# Substitutions in a minibinder against a DUF3800 domain-containing protein

The target was a bacterial DUF3800 domain-containing protein.

Target sequence: MNIFILDSDIEQCARYHCDQHVGKMILESTQILCTALNKKGFETPYRSTHVKHPCVLWVEASHDNFCWLIKLAYALSDEFNWRFRRDRNHASIAVLQAVENISFDAFGLTPFVQAIPEQYKVPDDPVAAYRAFYCGEKSRFATWTRREKPDWFLPGNKA

Starting binder sequence: NNLTWWEVQELQSETAARYGALFRKIMAAGEPAPADLRAFEEANSRWQRLMRRLNAHLGEPDDQ

Computed backbone of the complex, before any changes:
């Protein structure tokens, strides 16, 4: 379970997700969203999982964080459909549509959590942290279908 | 048999489609049948197991 913030622009963030993550993270983002809502007493289609996870706590902290992750999940779905030439949406899209209008206290977009090993954490720069995590840990499998690999994706590069 | 990450993704997609159909049926019912609620719980459990299996196949921790 994670939120791979690979760029500050949501559309570019989705385009930077590797093939193995672009579909997987549609489901995981929806589970994070539903778990946060369930903890606040709303009923959602997905059962709670990882209820103490930093990403779940981050969504709970502000409605603006919730809205941000909703936007990323839709962008991932569009990217998944384009890369793999799908003519129908991932089933999690129906869940997003069912919950997207639920609101709670908004405190602005709060600093992103870094749910990654300490060696990749970058204080106050989650994009740099998650890009480093990709280069360090995801180079084993990461591929980009119908996309160029990101220019920052330099496996084995020591900063 | 060892499945590829894509084969696991395809199984997840099939489970997602069935889960979506059960969700729509439950949301359309004023009082969902207990059998449909059990099937929904089973589909959800299957989805979570497939996510753990995909993570294991990729060598990714469940919490990262």
């Amino acid at each position: 379970m994670n939120i791979f913030i690979l760029d500050s622009d949501i559309e570019q963030c989705a385009r930077y997700h590797c093939d193995q993550h672009v579909g997987k993270m549609i489901l995981e983002s929806t589970q994070i969203l539903c778990t946060a809502l369930n903890k606040k007493g709303f009923e959602t289609p997905y059962r709670s999982t990882h209820v103490k996870h930093p990403c779940v706590l981050w969504v709970e902290a502000s409605h603006d964080n919730f809205c941000w992750l909703i936007k990323l999940a839709y962008a991932l779905s569009d990217e998944f459909n384009w890369r793999f030439r799908r003519d129908r949406n991932h089933a999690s899209i129906a869940v997003l549509q069912a919950v997207e209008n639920i609101s709670f206290d908004a405190f602005g977009l709060t600093p992103f959590v870094q749910a990654i090993p300490e060696q990749y954490k970058v204080p106050d720069d989650p994009v740099a942290a998650y890009r480093a995590f990709y280069c360090g840990e995801k180079s084993r499998f990461a591929t980009w279908t119908r996309r160029e690999k990101p220019d920052w994706f330099l496996p084995g590069n020591k900063a | 048999n060892n499945l590829t990450w894509w084969e696991v993704q395809e199984l997840q997609s099939e489970t997602a489609a069935r889960y979506g159909a059960l969700f729509r049926k439950i949301m359309a019912a004023g009082e969902p049948a207990p059998a449909d609620l059990r099937a929904f719980e089973e589909a959800n459990s299957r989805w979570q197991r497939l996510m753990r299996r995909l993570n294991a196949h990729l060598g990714e921790p469940d919490d990262q």

All structures and binding effects below are computed estimates that would need to be confirmed by experiment.

## 1. Q9F

Relative to the starting design, predicted binding persisted essentially unchanged with the substitution Q9F. In the binder's first helix, Q9 had only grazed target G23, K24 and F80, whereas phenylalanine packed against target G23, F80 and H90. The closer contact brought no evident benefit, and the starting design remained the incumbent.

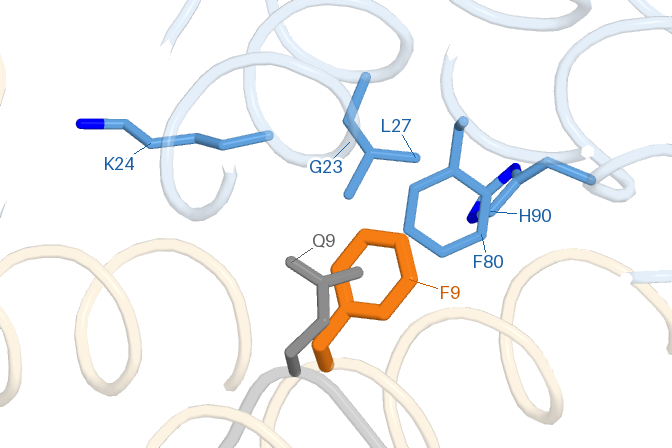
Q9F with target G23, K24, L27, F80 and H90, showing the old side chain in gray, the new one in orange and target residues in blue. Here and below, any dashes link polar atoms that lie close in one sampled model; some don't hold up in repeat predictions, and the text doesn't count them.

## 2. E60D

For the E60D candidate, the predicted strength of binding fell. E60, in the binder's C-terminal loop, had formed salt bridges with target K24 and K138, hydrogen-bonded to target H21 and rested against target H21 and F141. Aspartate keeps the charge with a shorter reach, but the complex could not be modelled reliably, so the cause remained uncertain.

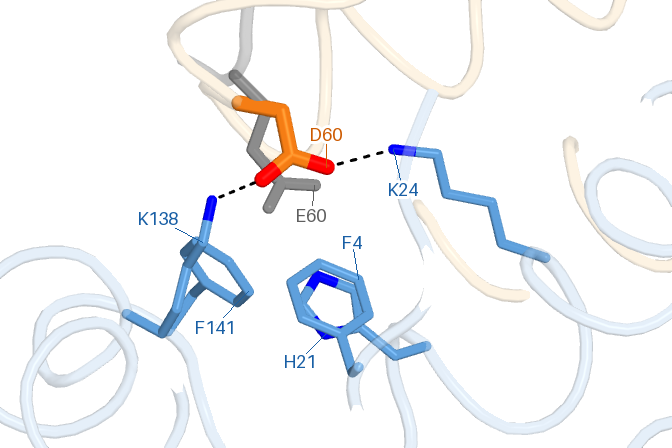
E60D with target H21, K24, K138 and F141.

## 3. G20L

Predicted affinity for G20L was greatly improved. Glycine at this first-helix position had made no stable contact, while leucine packed against target Y46, A91 and V95. Binder F40 lost target P45, and binder M51 shifted from target K24 and E28 to Q31. The gain probably came from covering a hydrophobic patch, perhaps aided by leucine's greater helix propensity. This candidate became the incumbent.

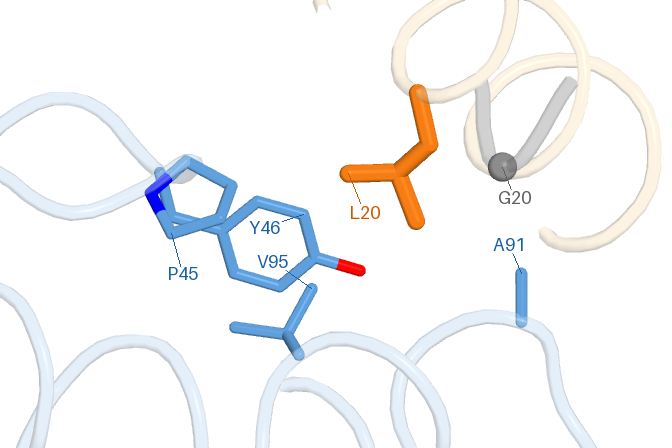
G20L with target P45, Y46, A91 and V95.

## 4. Y19L/N55E

The net effect of Y19L/N55E was to leave predicted binding about as it was. In the first helix, leucine kept the packing against target Y46 but lost tyrosine's hydrogen bond to the target P45 backbone. In the second, N55E gave up a hydrogen bond to target K24 and put a negative charge near target E28. New contacts from binder Q9 and S13 to target H90 may have offset these costs. Neither substitution was kept.

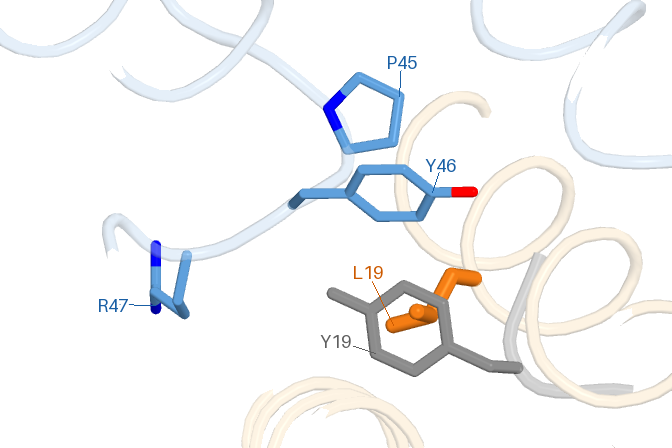
Y19L with target P45, Y46 and R47.

## 5. Q12F

Versus the incumbent, Q12F was predicted to bind far worse. Both side chains packed against target L27 from the first helix, but the surroundings shifted. Binder Q9 lost its hydrogen bond to the target K24 backbone, and binder L20 exchanged target Y46 and A91 for P45 and A94. The rigid ring may have been too bulky for the site, displacing the helix.

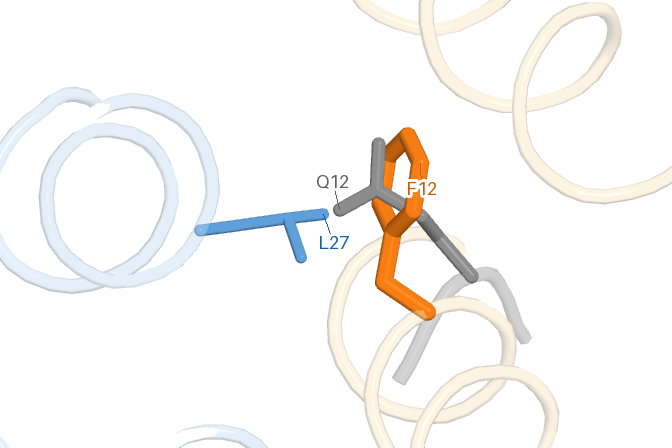
Q12F with target L27.

## 6. A16D/L20T

Benchmarked against the incumbent, A16D/L20T ranked far lower for predicted binding. In the first helix, A16 had lightly touched target Y46 and A91, part of the patch covered by binder L20. No reliable bound structure emerged. A charge beside this hydrophobic surface and a smaller, more polar replacement for leucine were both plausible causes, and could not be separated.

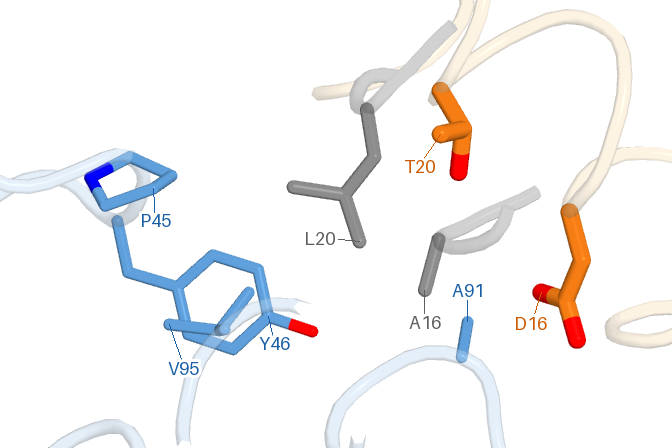
A16D/L20T laid onto the incumbent's pose, with target P45, Y46, A91 and V95.

## 7. Y19I

With Y19I, predicted binding improved relative to the incumbent. Isoleucine gave up the hydrogen bond to the target P45 backbone and packed against both P45 and Y46. Binder S13 gained contacts with target H90 and A91, and binder A16 settled against A91, although binder L20 lost target Y46 and A91. A compact, branched side chain appeared to fit this nonpolar loop surface better than tyrosine. Y19I was carried forward alongside G20L.

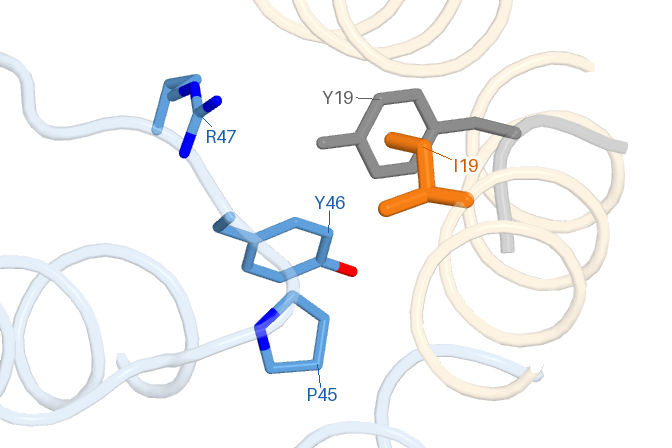
Y19I with target P45, Y46 and R47.

## 8. W6A

For the W6A candidate, the computed strength of binding held roughly steady. Near the start of the first helix, tryptophan had lain against target F80 and F84, whereas alanine made no lasting contact. Binder W5 gained packing against target K24, and binder W47 a hydrogen bond to target Y46. The aromatic contact seemed either dispensable or compensated, and the incumbent kept W6.

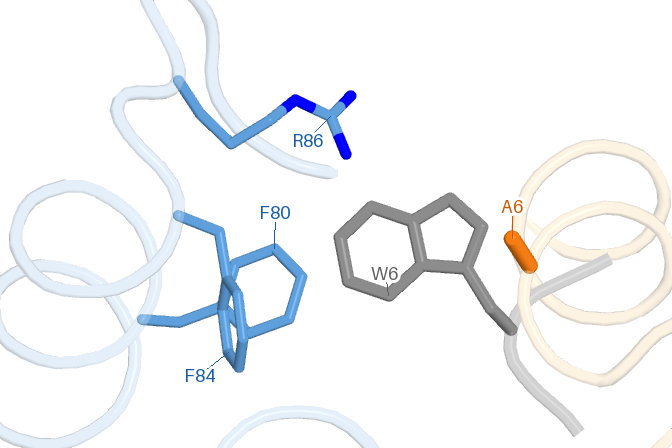
W6A with target F80, F84 and R86.

## 9. I19D/N44Q

Predicted affinity for I19D/N44Q was severely compromised. Aspartate lost isoleucine's packing against target P45 and Y46, and binder F40 lost target R47. In the second helix, Q44 reproduced the contacts of N44, hydrogen-bonding to the target backbone at P45 and R47 and packing against Y46 and R47. A charge facing nonpolar surface at position 19 was therefore the likelier cause, although neither substitution was tested alone.

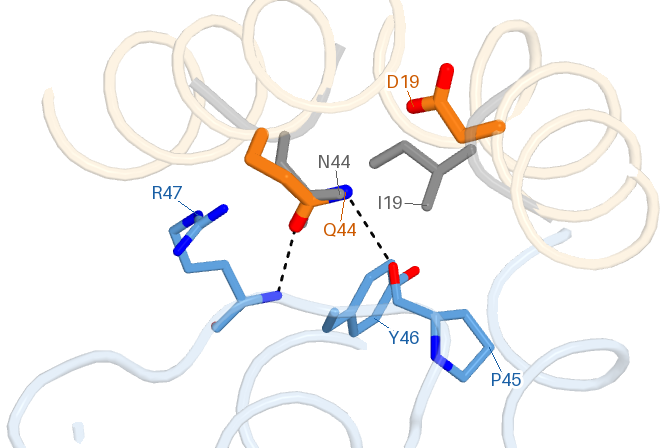
I19D/N44Q with target P45, Y46 and R47.

## 10. A16M/Q48D

What A16M/Q48D did was reduce predicted binding. Binder A16 had rested on target A91, while methionine reached target L27, T30, Y46 and S92. In the second helix, D48 replaced glancing contacts with a salt bridge to target R47. However, packing was lost between binder S13 and target H90, and between binder F40 and target R47. The added contacts may have disturbed the existing fit, through either substitution.

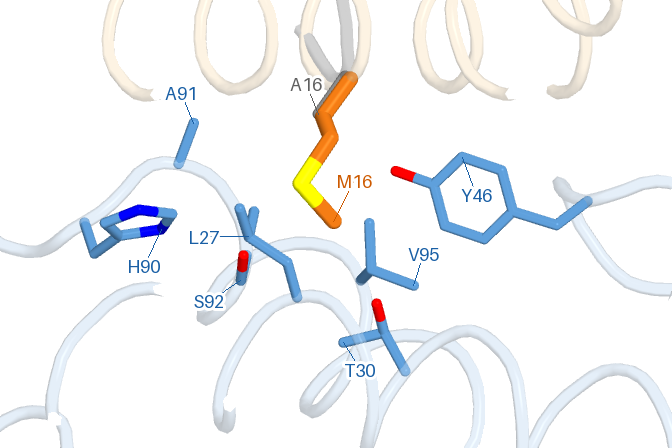
A16M with target L27, T30, Y46, A91 and S92.

## 11. Q9F/E60D

Versus the incumbent, Q9F/E60D was predicted to bind about equally well. Binder F9 traded glutamine's hydrogen bond to the target K24 backbone for added packing against target L27, F80 and H90. Binder D60 retained the salt bridges to target K24 and K138 and the hydrogen bond to H21, but no longer packed against H21 or F141. Either F9 or the changed background could explain why E60D was tolerated here, unlike in candidate 2. The pair was not adopted.

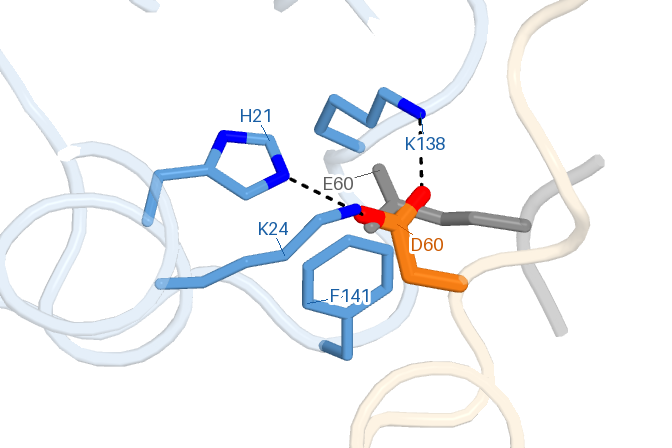
E60D with target H21, K24, K138 and F141.

## 12. A17W

Benchmarked against the incumbent, A17W ranked about equally for predicted binding. Alanine in the first helix had only brushed target A91, whereas tryptophan lay across target A91 and A94. Binder S13 and A16 lost their own contacts with A91, suggesting that the ring merely replaced existing interactions. The incumbent stood.

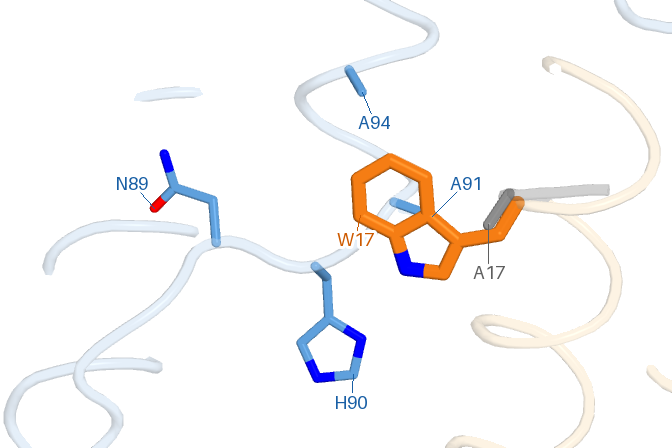
A17W with target N89, H90, A91 and A94.

## 13. F40M

With F40M, modelled binding persisted near the incumbent's level. In the second helix, methionine kept phenylalanine's contact with target P45 but not with target R47, which instead hydrogen-bonded to binder S45 and Q48. An aromatic ring thus appeared unnecessary here, but F40 was retained.

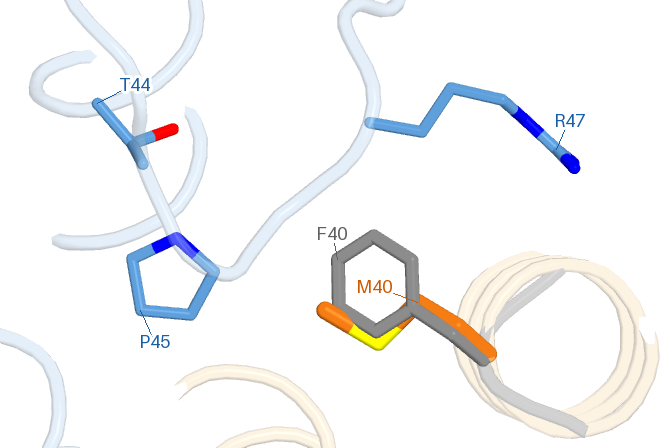
F40M with target T44, P45 and R47.

## 14. Q9F/P61S

For the Q9F/P61S candidate, the expected strength of binding stayed about the same. Binder F9 again added packing against target L27, F80 and H90, while serine, like proline, scarcely reached target M1 from the C-terminal loop. Binder W5 lost target D19 and binder Q64 lost target P117, possibly cancelling any gain. Neither substitution was carried forward.

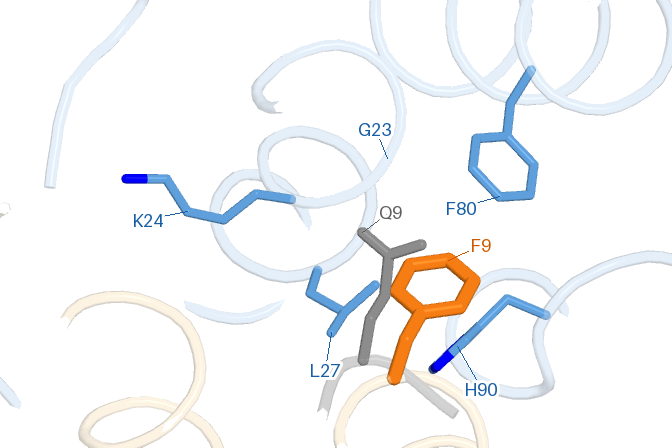
Q9F with target G23, K24, L27, F80 and H90.

## 15. A17F

Predicted affinity for A17F was essentially unaltered. Phenylalanine turned a marginal contact with target A91 into packing, but binder A16 lost that residue and binder S13 no longer packed against target H90. As with tryptophan, the ring seemed only to redistribute contacts, and the incumbent kept A17.

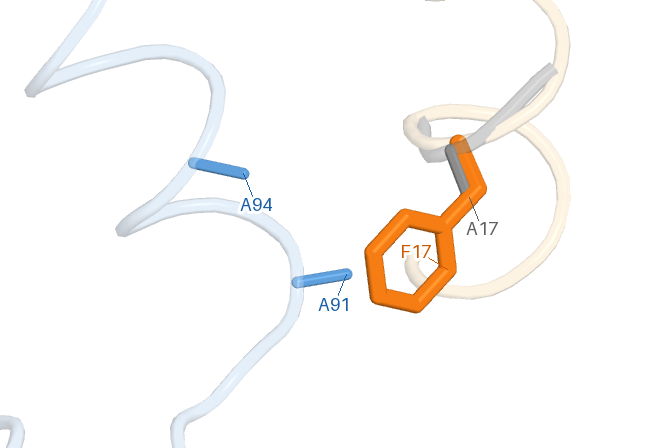
A17F with target A91 and A94.

## 16. L54Y/D62N

In effect, L54Y/D62N left predicted binding where it was. In the second helix, tyrosine preserved leucine's packing against target K24 and added hydrogen bonds to the target backbone at Q20 and K24, while binder Q9 lost its own bond to K24. Binder loop residue 62 held target M1 backbone to backbone before and after, which may explain the tolerance for asparagine. The incumbent was unchanged.

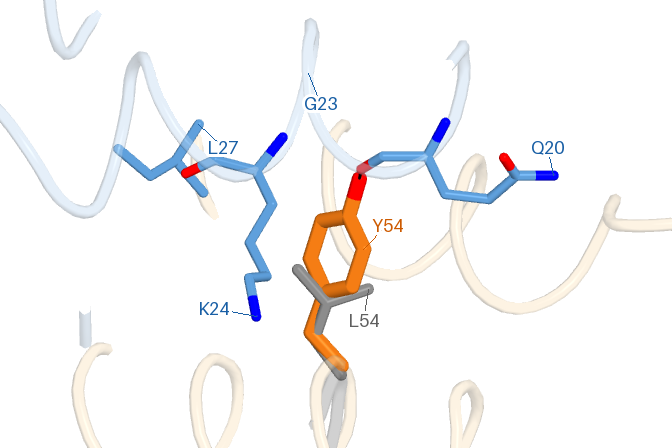
L54Y with target Q20, G23, K24 and L27.

## 17. W5F/Q9F

Versus the incumbent, W5F/Q9F was predicted to bind better. In the first helix, F5 kept tryptophan's contact with target Q20 but released D19, and binder W6 gained packing against both. Binder F9 lost glutamine's bond to target K24, packed against target G23, L27, F80 and H90, and hydrogen-bonded to H90 through its backbone. Earlier Q9F candidates had brought no gain, so the smaller ring one turn away may have helped the aromatic residues fit together, although W5F was not tested alone. Both substitutions entered the incumbent.

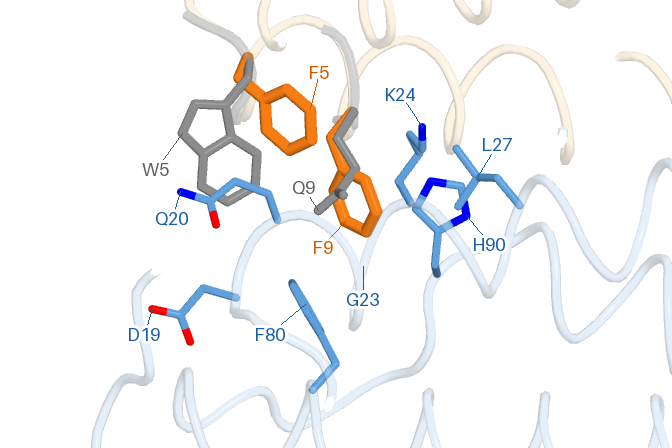
W5F/Q9F with target D19, Q20, G23, L27, F80 and H90.

## 18. F5Y

Benchmarked against the incumbent, F5Y ranked about level for predicted binding. Tyrosine kept the packing against target Q20 and added a hydrogen bond to its backbone. That bond may only have repaid the cost of removing water from the hydroxyl group. The binder retained F5.

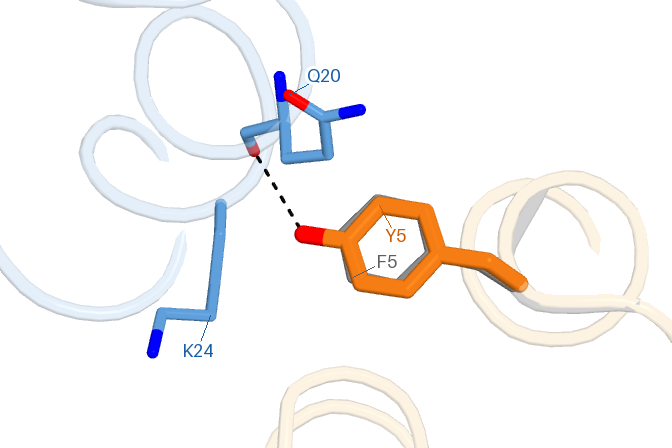
F5Y with target Q20 and K24.

## Final design and target preferences

The best design overall was candidate 17, carrying W5F/Q9F/Y19I/G20L. It was predicted to bind far better than the starting design, with a confidently modelled interface.

Final binder sequence: NNLTFWEVFELQSETAARILALFRKIMAAGEPAPADLRAFEEANSRWQRLMRRLNAHLGEPDDQ

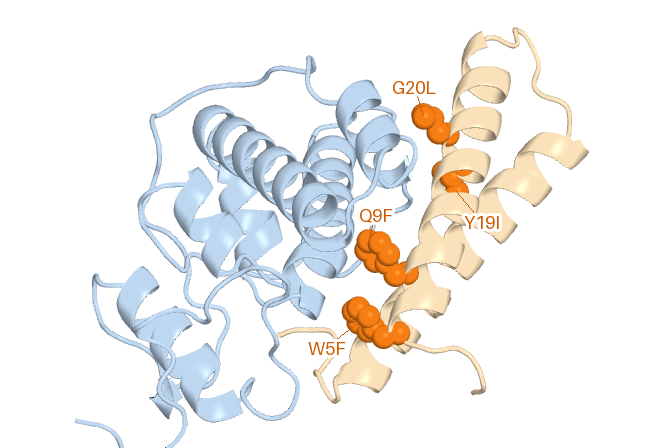
The final complex, with the target in pale blue, the binder in pale orange and the side chains that differ from the start as orange spheres.

The predictions most clearly favored aliphatic side chains on the binder's first helix: leucine at position 20 against target A94 and V95, and isoleucine at 19 against target P45 and Y46. They also favored phenylalanines at 5 and 9 as a pair, the former on target Q20 and the latter among target G23, L27, F80 and H90. Tyrosine served about equally well at 5.

The rest of the modelled interface was less thoroughly probed. Binder W47 and M51 supplied hydrophobic cover for target L27, the amide of binder N44 bonded to the target backbone at P45 and R47, and acidic binder residues met basic ones, E10 with target R86 and E60 with target K24 and K138. The substitutions tried at binder positions 6, 17, 40, 54, 55, 61 and 62, some only in pairs, made little predicted difference.

The predictions disfavored phenylalanine at binder position 12 and, in the starting background, aspartate at 60. On the less certain evidence of paired substitutions, they also argued against aspartate at 16 or 19, threonine at 20, and methionine at 16 combined with aspartate at 48. Overall, they favored a closely fitted nonpolar face, small at 16 and branched at 19 and 20, with charge kept away from the target's hydrophobic patch.